The starting design is a helical minibinder of 93 residues, set against a helicase associated domain-containing protein from the Streptomyces griseus group.

The target, possibly a single domain of that protein: QAFERGLGALAQWVEREGADRPVPRGAVVQVAVDGEAEPVPVRLGVWISNTKARKDRLNTDQLTSLAKLGMAWAGPASAIATVPARHALQPAPPKKTHRSSV

The starting binder: PLRWIIRLLRRALRRLRRRGEGDEEEEEEAEAILEAYGEYLEEELKRRNPRALEVYRILRSILKSMPSGDSSTRRAVLRIIIEMILRVLERSS

Predicted starting complex, target first:
Amino acid sequence: QAFERGLGALAQWVEREGADRPVPRGAVVQVAVDGEAEPVPVRLGVWISNTKARKDRLNTDQLTSLAKLGMAWAGPASAIATVPARHALQPAPPKKTHRSSV
Amino acid sequence: PLRWIIRLLRRALRRLRRRGEGDEEEEEEAEAILEAYGEYLEEELKRRNPRALEVYRILRSILKSMPSGDSSTRRAVLRIIIEMILRVLERSS
């Protein structure tokens, strides 16, 4: 699912349930989509799980958005992870020429 | 001024939904409306749905943390906030 649609579903969930309530794995939120007369269901719980598993693919704006909406795993400490080099400052050569454990 | 603001927000939302990634004019219009009517919108959200005001403030904070270098995510957050405001203002309850 597109990040934009998932973020919108999360915002709606927080609006209804509060930021202090964990999002259940089975949570589904109806989201208005352009060109659709009816809202489209978004499997928010599944989307969050998949997005968390791939958090290293998210940029800073996406992580900040998720963290501010209550996803603690997306917060600044988690965004850096304990990798040897920062992604944004990494010079070229690719990781494969340096390490085998990434 | 409620009807005027709803009409402005609906127009801004339609423009944000058009396919045109990187079109800053539409984002600037949406932000200008939110800035110009920010206090009014917060009062209306507070009166109608205090949880929505909380989320509105979170979304505005997210926008402020985004320099205009990533218009795709920023554009999405603008759409989300306007959709939420309209849901609250148009429901009347």

Helices 3 and 4 make most of the contact. On helix 3, Val55 lies against target Val14 and Glu15, while Ile58 and Ile62 meet the helix around target Lys68. On helix 4, Ile80 covers target Leu7 and Gly8, and Arg79 and Arg87 form salt bridges with target Glu4 and Glu15, respectively.

All structures and outcomes here are computed, with no experimental confirmation. Each variant is built on the best design so far, the incumbent, and compared with it. Residues are the binder's unless marked as the target's.

Do Ser72Glu and Ile80Gln favour binding or disfavour it? Both are on helix 4, where Ser72 grazes target Glu4 and Ile80 covers target Leu7 and Gly8.

Result: They strongly disfavour predicted binding and are dropped. Glu72 only brushes target Gln1, and Gln80 keeps target Gly8 but loses target Leu7. A polar amide probably suits this hydrophobic spot poorly, though either change could contribute.

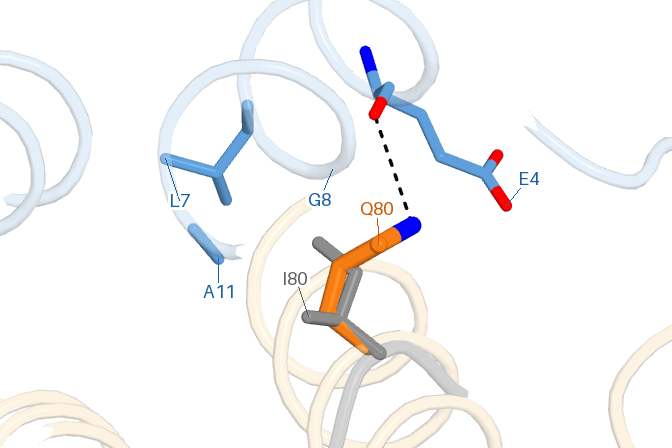
Ile80Gln near target Leu7 and Gly8, with the old side chain gray, the new one orange and target residues blue. Each close-up shows one of several predicted models, with close polar atoms joined by dashes; the text follows the consensus of the predictions, so the two can differ.

Should I prioritize Arg17Tyr with Pro67Ser? Arg17, on helix 1, forms a salt bridge with target Asp34, while Pro67 sits in a loop without a lasting contact.

Result: Yes, predicted binding rises, and this becomes the incumbent. Tyr17 rests on target Asp34 without the charge pairing, and Ser67 hydrogen bonds to target Asp61 through backbone and side chain. Serine supplies a backbone NH and a hydroxyl that proline lacks, which may help, but neither change is isolated.

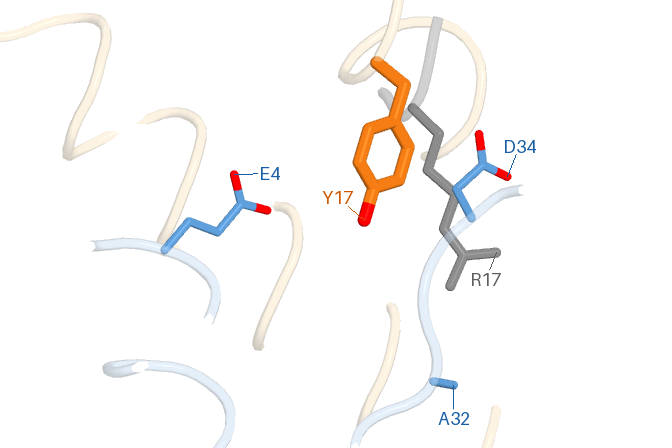
Arg17Tyr near target Ala32 and Asp34.

How does Arg19Ser with Ser65Glu compare with the incumbent? Loop residue Arg19 has no regular partner, and Ser65, on helix 3, skims target Asp61, Thr64 and Lys68.

Result: It probably matches the incumbent, which stays. Ser19 remains unengaged, while Glu65 forms a salt bridge with target Lys68. An exposed charge pair may gain little over contact with water.

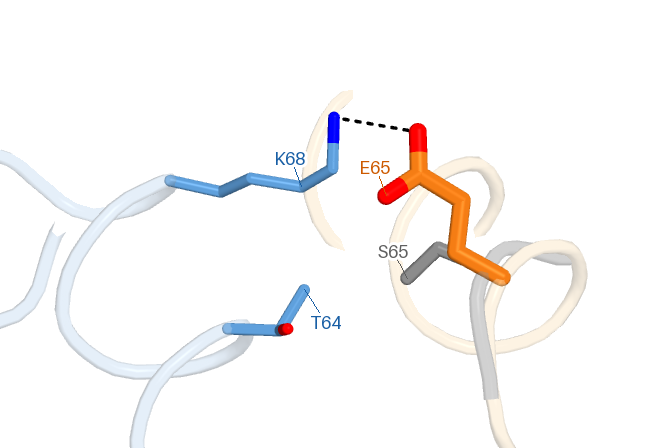
Ser65Glu beside target Thr64 and Lys68.

Does Ile62Glu help binding or hinder it? Ile62, on helix 3, nestles against target Ser65, Lys68 and Leu69.

Result: It is predicted to hinder binding severely and is dropped. The binder can no longer be placed reliably. Burying a carboxylate where isoleucine fits is probably costly, even with a lysine nearby.

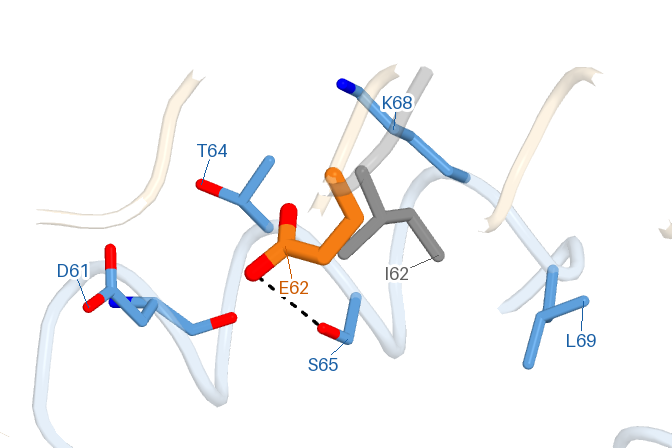
Ile62Glu with target Ser65, Lys68 and Leu69.

Is Ile80Phe worth prioritizing? It puts an aromatic ring where isoleucine meets target Leu7 and Gly8.

Result: No, predicted binding falls sharply. Phe80 touches the same pair, but elsewhere Asn49 and Asp70 lose hydrogen bonds to target Glu15 and Asn59, and Thr73 leaves target Asp61. Some new contacts appear, yet the ring seems to disturb how the binder sits.

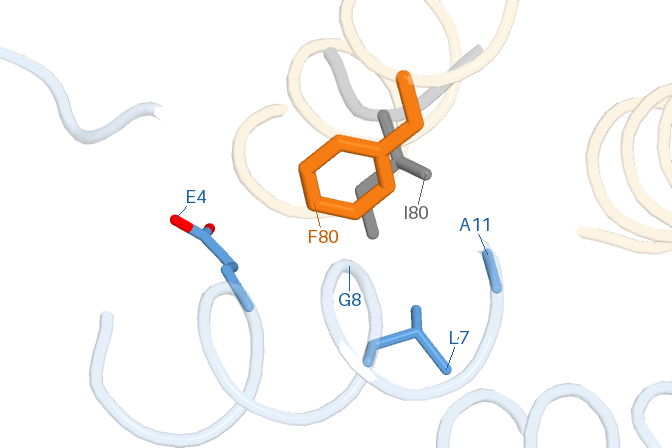
Ile80Phe near target Leu7, Gly8 and Ala11.

How does Ser65Leu with Met66Arg fare? Ser65 lightly touches target Asp61, Thor64 and Lys68, and Met66, in the following loop, leans on target Asp61.

Result: It probably underperforms, so the incumbent stays. Leu65 only grazes target Lys68, and Arg66 finds no lasting partner despite the nearby acid. Lost methionine packing may matter, as may the vanished hydrogen bond from Ser61 to target Lys68.

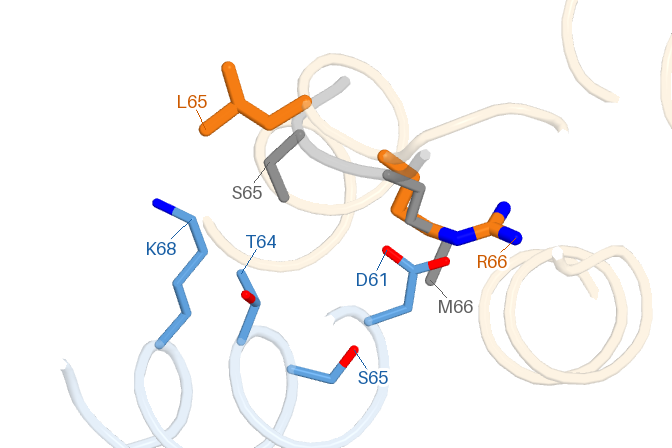
Ser65Leu and Met66Arg near target Asp61 and Lys68.

Do Ala52Tyr and Ile80Ser favour binding or disfavour it? Ala52, on helix 3, abuts target Glu15, and Ile80 covers target Leu7 and Gly8.

Result: They heavily disfavour modelled binding and are dropped. No dependable arrangement of the complex emerges. Tyrosine could crowd the interface, serine could leave a hollow, or both.

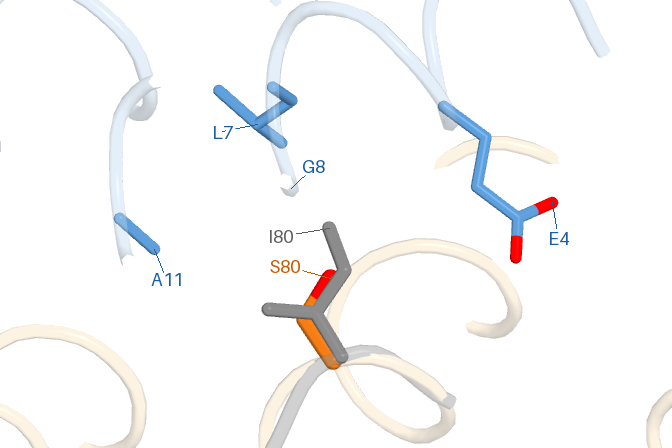
Ile80Ser near target Leu7 and Gly8, with the variant laid onto the earlier design's pose.

Should Thr73Met be a priority? Thr73, early in helix 4, rests against target Asp61 and Gln62.

Result: Yes, computed binding improves, giving a new incumbent. Met73 keeps both contacts and also reaches target Phe3. The long, flexible side chain probably adds enough hydrophobic packing to outweigh the loss of Asp70's hydrogen bond to target Asn59.

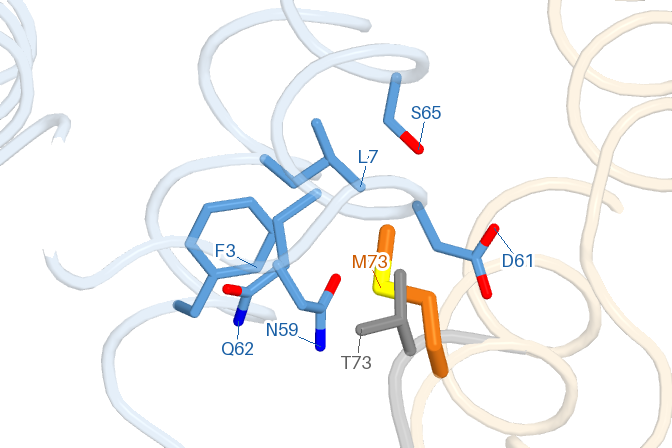
Thr73Met with target Phe3, Asp61 and Gln62.

How does Tyr17Lys with Arg79His measure up? Tyr17 lies on target Asp34, and Arg79, on helix 4, pairs with target Glu4.

Result: It probably underperforms the incumbent and is set aside. Lys17 gains a salt bridge with target Asp34, but His79 loses touch with the target. Histidine is shorter and mostly neutral, and the new bridge may not repay the lost one.

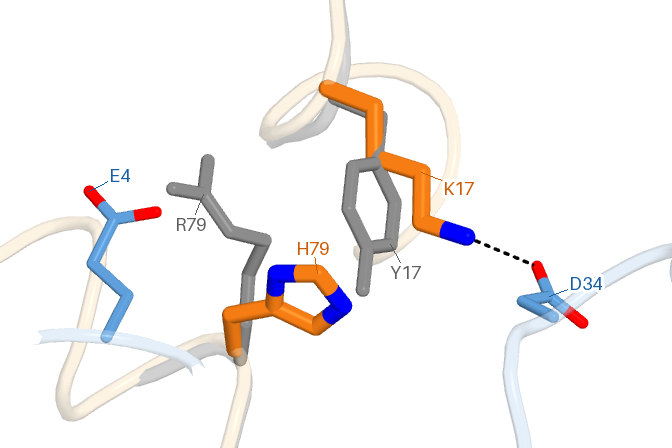
Tyr17Lys and Arg79His with target Asp34 and Glu4.

Does Ile85Val favour binding or disfavour it? Ile85 is on helix 4 and makes no sustained target contact.

Result: Neither, the prediction suggests, and the incumbent stays. Val85 is also out of contact, so the missing methyl group probably matters little to the interface.

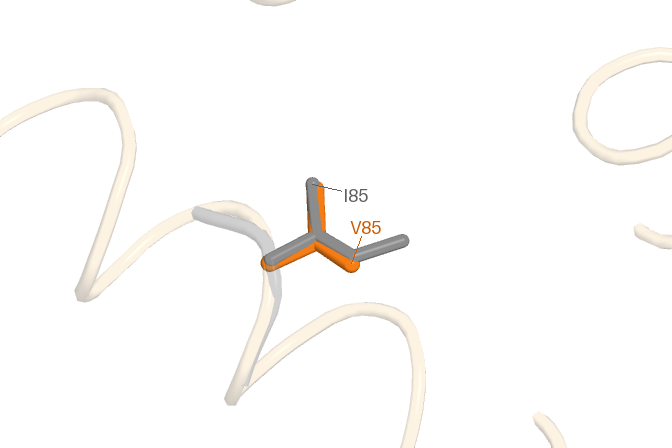
Ile85Val, with no target residue near enough to draw.

Should I prioritize Ile58Trp with Asp70Arg? Ile58, on helix 3, meets target Lys68 and Leu69, while loop residue Asp70 lies near the like charge of target Asp61.

Result: No, predicted binding drops steeply. Trp58 keeps both neighbours and adds target Ala19, and Arg70 removes the repulsion without finding a partner. These contacts do not explain the loss, though tryptophan may be too bulky.

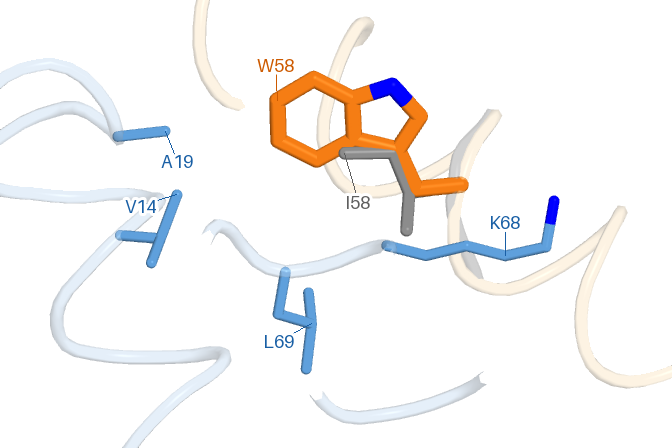
Ile58Trp near target Ala19, Lys68 and Leu69, with the old binder laid onto the new pose.

How does Ser61Pro with Arg79Lys compare? Ser61, on helix 3, hydrogen bonds to target Lys68, and Arg79 forms a salt bridge with target Glu4.

Result: It probably falls far short of the incumbent. Lys79 preserves the bridge, but Pro61 loses the hydrogen bond. Proline also disrupts helices, making it the likelier cause, although the pair is not separated.

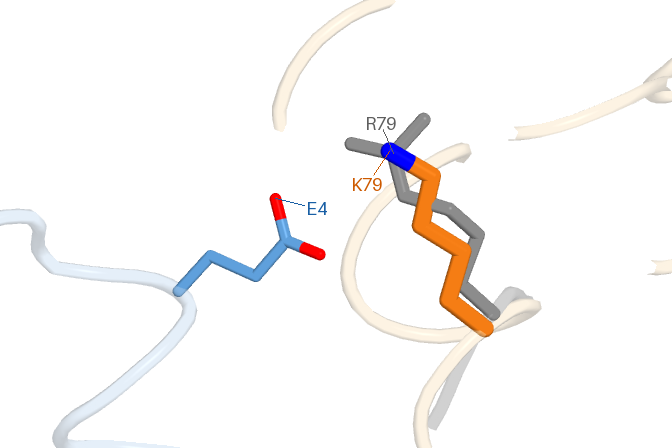
Arg79Lys beside target Glu4.

Does Ile80Leu help binding or hinder it? The side chain over target Leu7 and Gly8 keeps its size but branches at a different carbon.

Result: It hinders predicted binding, so isoleucine stays. Leu80 contacts the same residues, which suggests that precise shape matters as well as hydrophobicity. Glycine has no side chain, so the binder must fit closely against the target's backbone here.

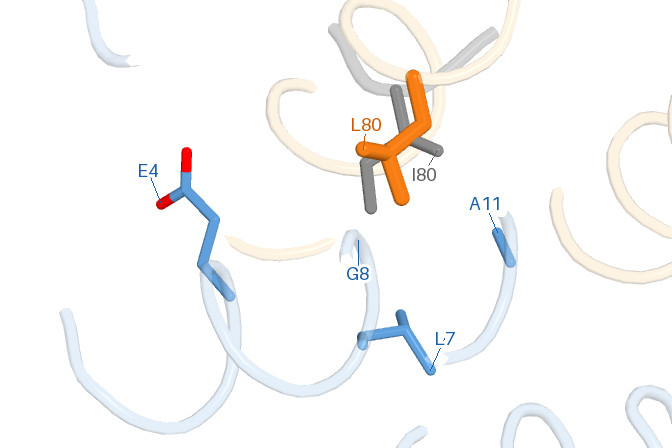
Ile80Leu over target Leu7 and Gly8.

Does Tyr17Phe with Ile80Tyr deserve priority? Tyr17 rests on target Asp34, and Ile80 on target Leu7 and Gly8.

Result: No, expected binding falls. Phe17 only skims target Asp34. Tyr80 moves to target Ala11 and Gln12, hydrogen bonding to the latter's backbone and to target Glu15. Those bonds may only partly replace isoleucine's fit, and the looser contact at position 17 could also cost something.

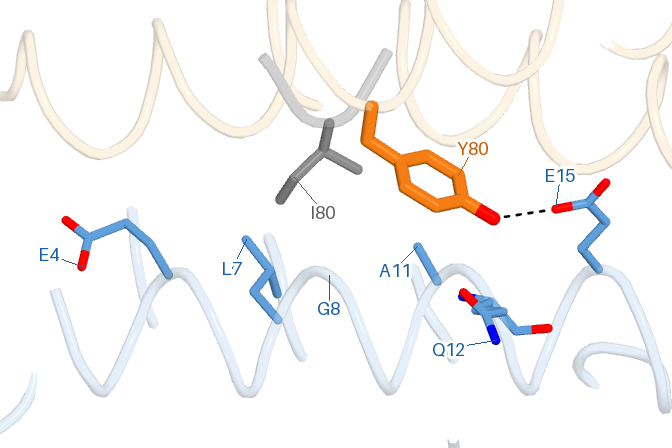
Ile80Tyr with target Ala11, Gln12 and Glu15.

How does Ala76Asp with Arg87His fare? On helix 4, Ala76 abuts target Glu4, while Arg87 lies along target Gln12 and pairs with target Glu15.

Result: It probably underperforms the incumbent by a wide margin. Asp76 presses a negative charge against target Glu4, and His87 loses both of arginine's contacts. Added repulsion and lost attraction plausibly both count on this acidic surface.

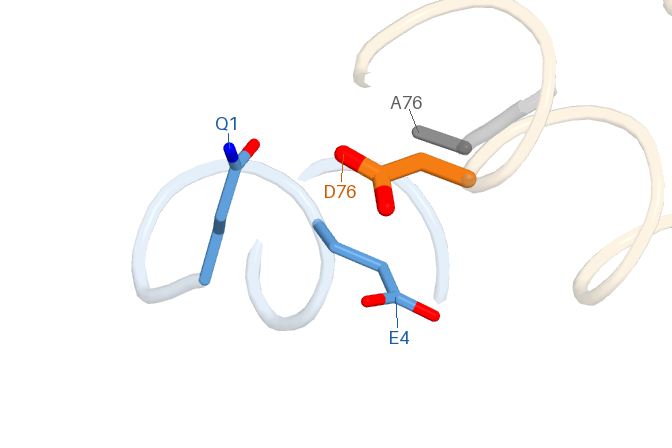
Ala76Asp near target Gln1 and Glu4.

Does Val55Lys favour binding or disfavour it? Val55, on helix 3, sits against target Val14 and Glu15.

Result: It strongly disfavours computed binding and is dropped. The binder's placement becomes uncertain. Despite the neighbouring glutamate, this site seems to need compact, nonpolar packing that a long, charged lysine cannot supply.

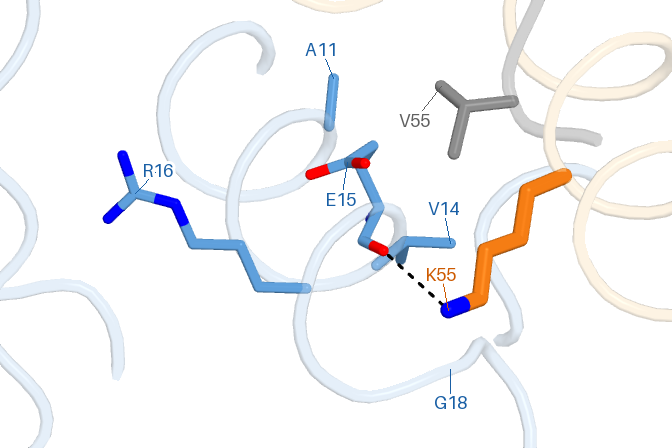
Val55Lys with target Ala11, Val14 and Glu15.

Should I prioritize Arg51Gly with Glu83Arg? Arg51, on helix 3, contacts target Glu15, Arg16 and Gly18, hydrogen bonding to the backbone of target Arg16. Glu83, on helix 4, has no stable partner in the incumbent.

Result: Yes, predicted binding rises, and both changes enter the incumbent. Gly51 merely brushes target Glu15, but Arg83 forms a salt bridge with target Glu4 and lies against target Ala32, hydrogen bonding to its backbone. Ile80 also gains contact with target Glu4, and Asp70 regains its bond to target Asn59. The charge reversal looks well suited to this patch, though its share of the gain is unknown.

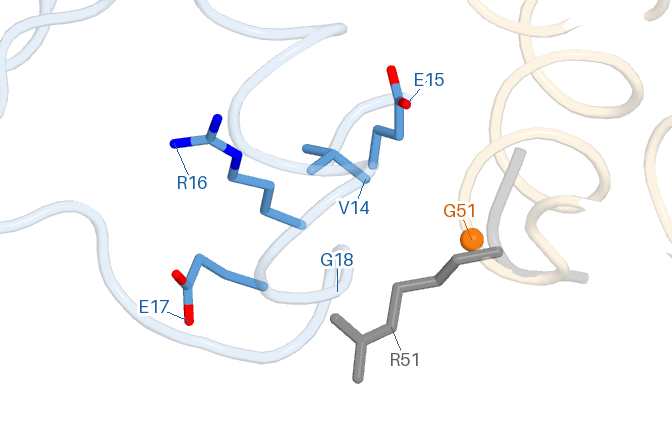
Arg51Gly near target Glu15, Arg16 and Gly18.

How does Gly38Thr with Asp70Asn compare? Gly38, on helix 2, has no regular target contact, and Asp70 bonds to target Asn59 while close to the negative charge of target Asp61.

Result: It probably matches the incumbent and is not kept. Thr38 stays out of contact, and Asn70 hydrogen bonds to target Asp61 instead. Trading one bond for another seems roughly even, despite the relieved repulsion.

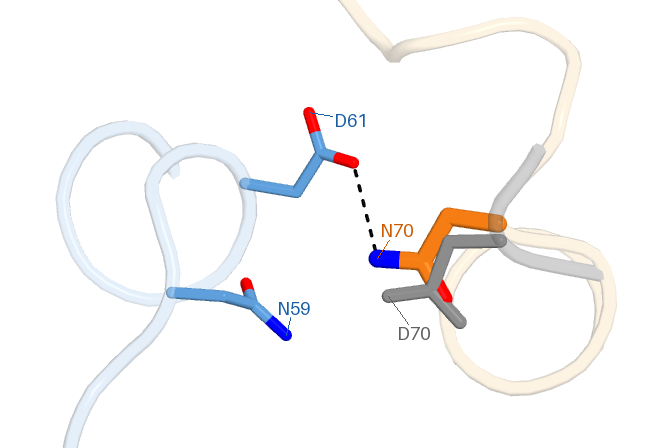
Asp70Asn with target Asn59 and Asp61.

Do Ile62Ser and Val88His help binding or hinder it? Ile62 fits against target Ser65, Lys68 and Leu69, and Val88, on helix 4, grazes target Glu15.

Result: They are predicted to hinder it greatly and are dropped. Neither new residue holds a contact, the binder shifts, and Asn49 and Ala52 lose target Glu15. Losing isoleucine's packing is a likely cause, consistent with Ile62Glu.

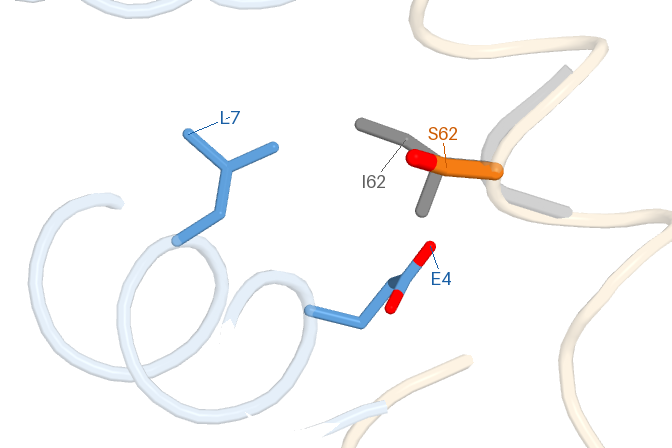
Ile62Ser with target Glu4 and Leu7, the old binder laid onto the new pose.

The best design overall carries Arg17Tyr, Arg51Gly, Pro67Ser, Thr73Met and Glu83Arg. It is predicted to bind far better than the start, with a confidently modelled interface.

Its sequence: PLRWIIRLLRRALRRLYRRGEGDEEEEEEAEAILEAYGEYLEEELKRRNPGALEVYRILRSILKSMSSGDSSMRRAVLRIIIRMILRVLERSS

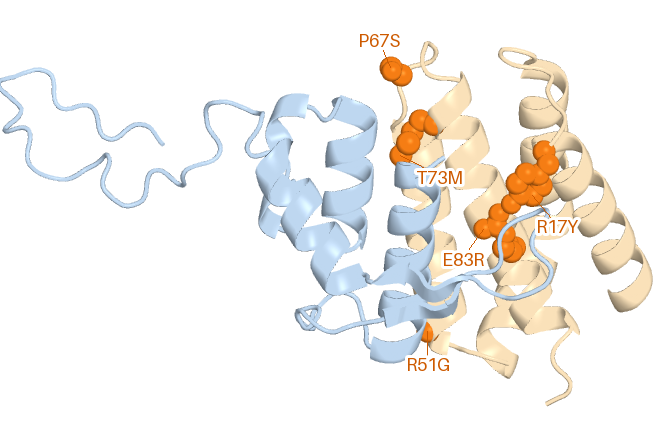
The final complex, with the target pale blue, the binder pale orange and side chains that differ from the start as orange spheres.

Against this target, the predictions favour closely fitted hydrophobic side chains on helices 3 and 4. Isoleucine is preferred at position 80, over target Leu7 and Gly8, where even leucine does worse. Val55 suits target Val14, Ile62 and probably Ile58 suit target Lys68 and Leu69, and methionine at 73 extends the packing to target Phe3.

Around that core, they favour long, positive side chains facing the target's acids: arginines at 79 and 83 for target Glu4, and at 87 for target Glu15. That evidence comes from paired changes, as does the case for keeping Ala52 and Ala76 small and for retaining Tyr17, Met66 and Ser67. The changes to avoid are charged or polar residues in the hydrophobic core, aromatic rings at 80, and probably an acid at 76 or a proline within helix 3.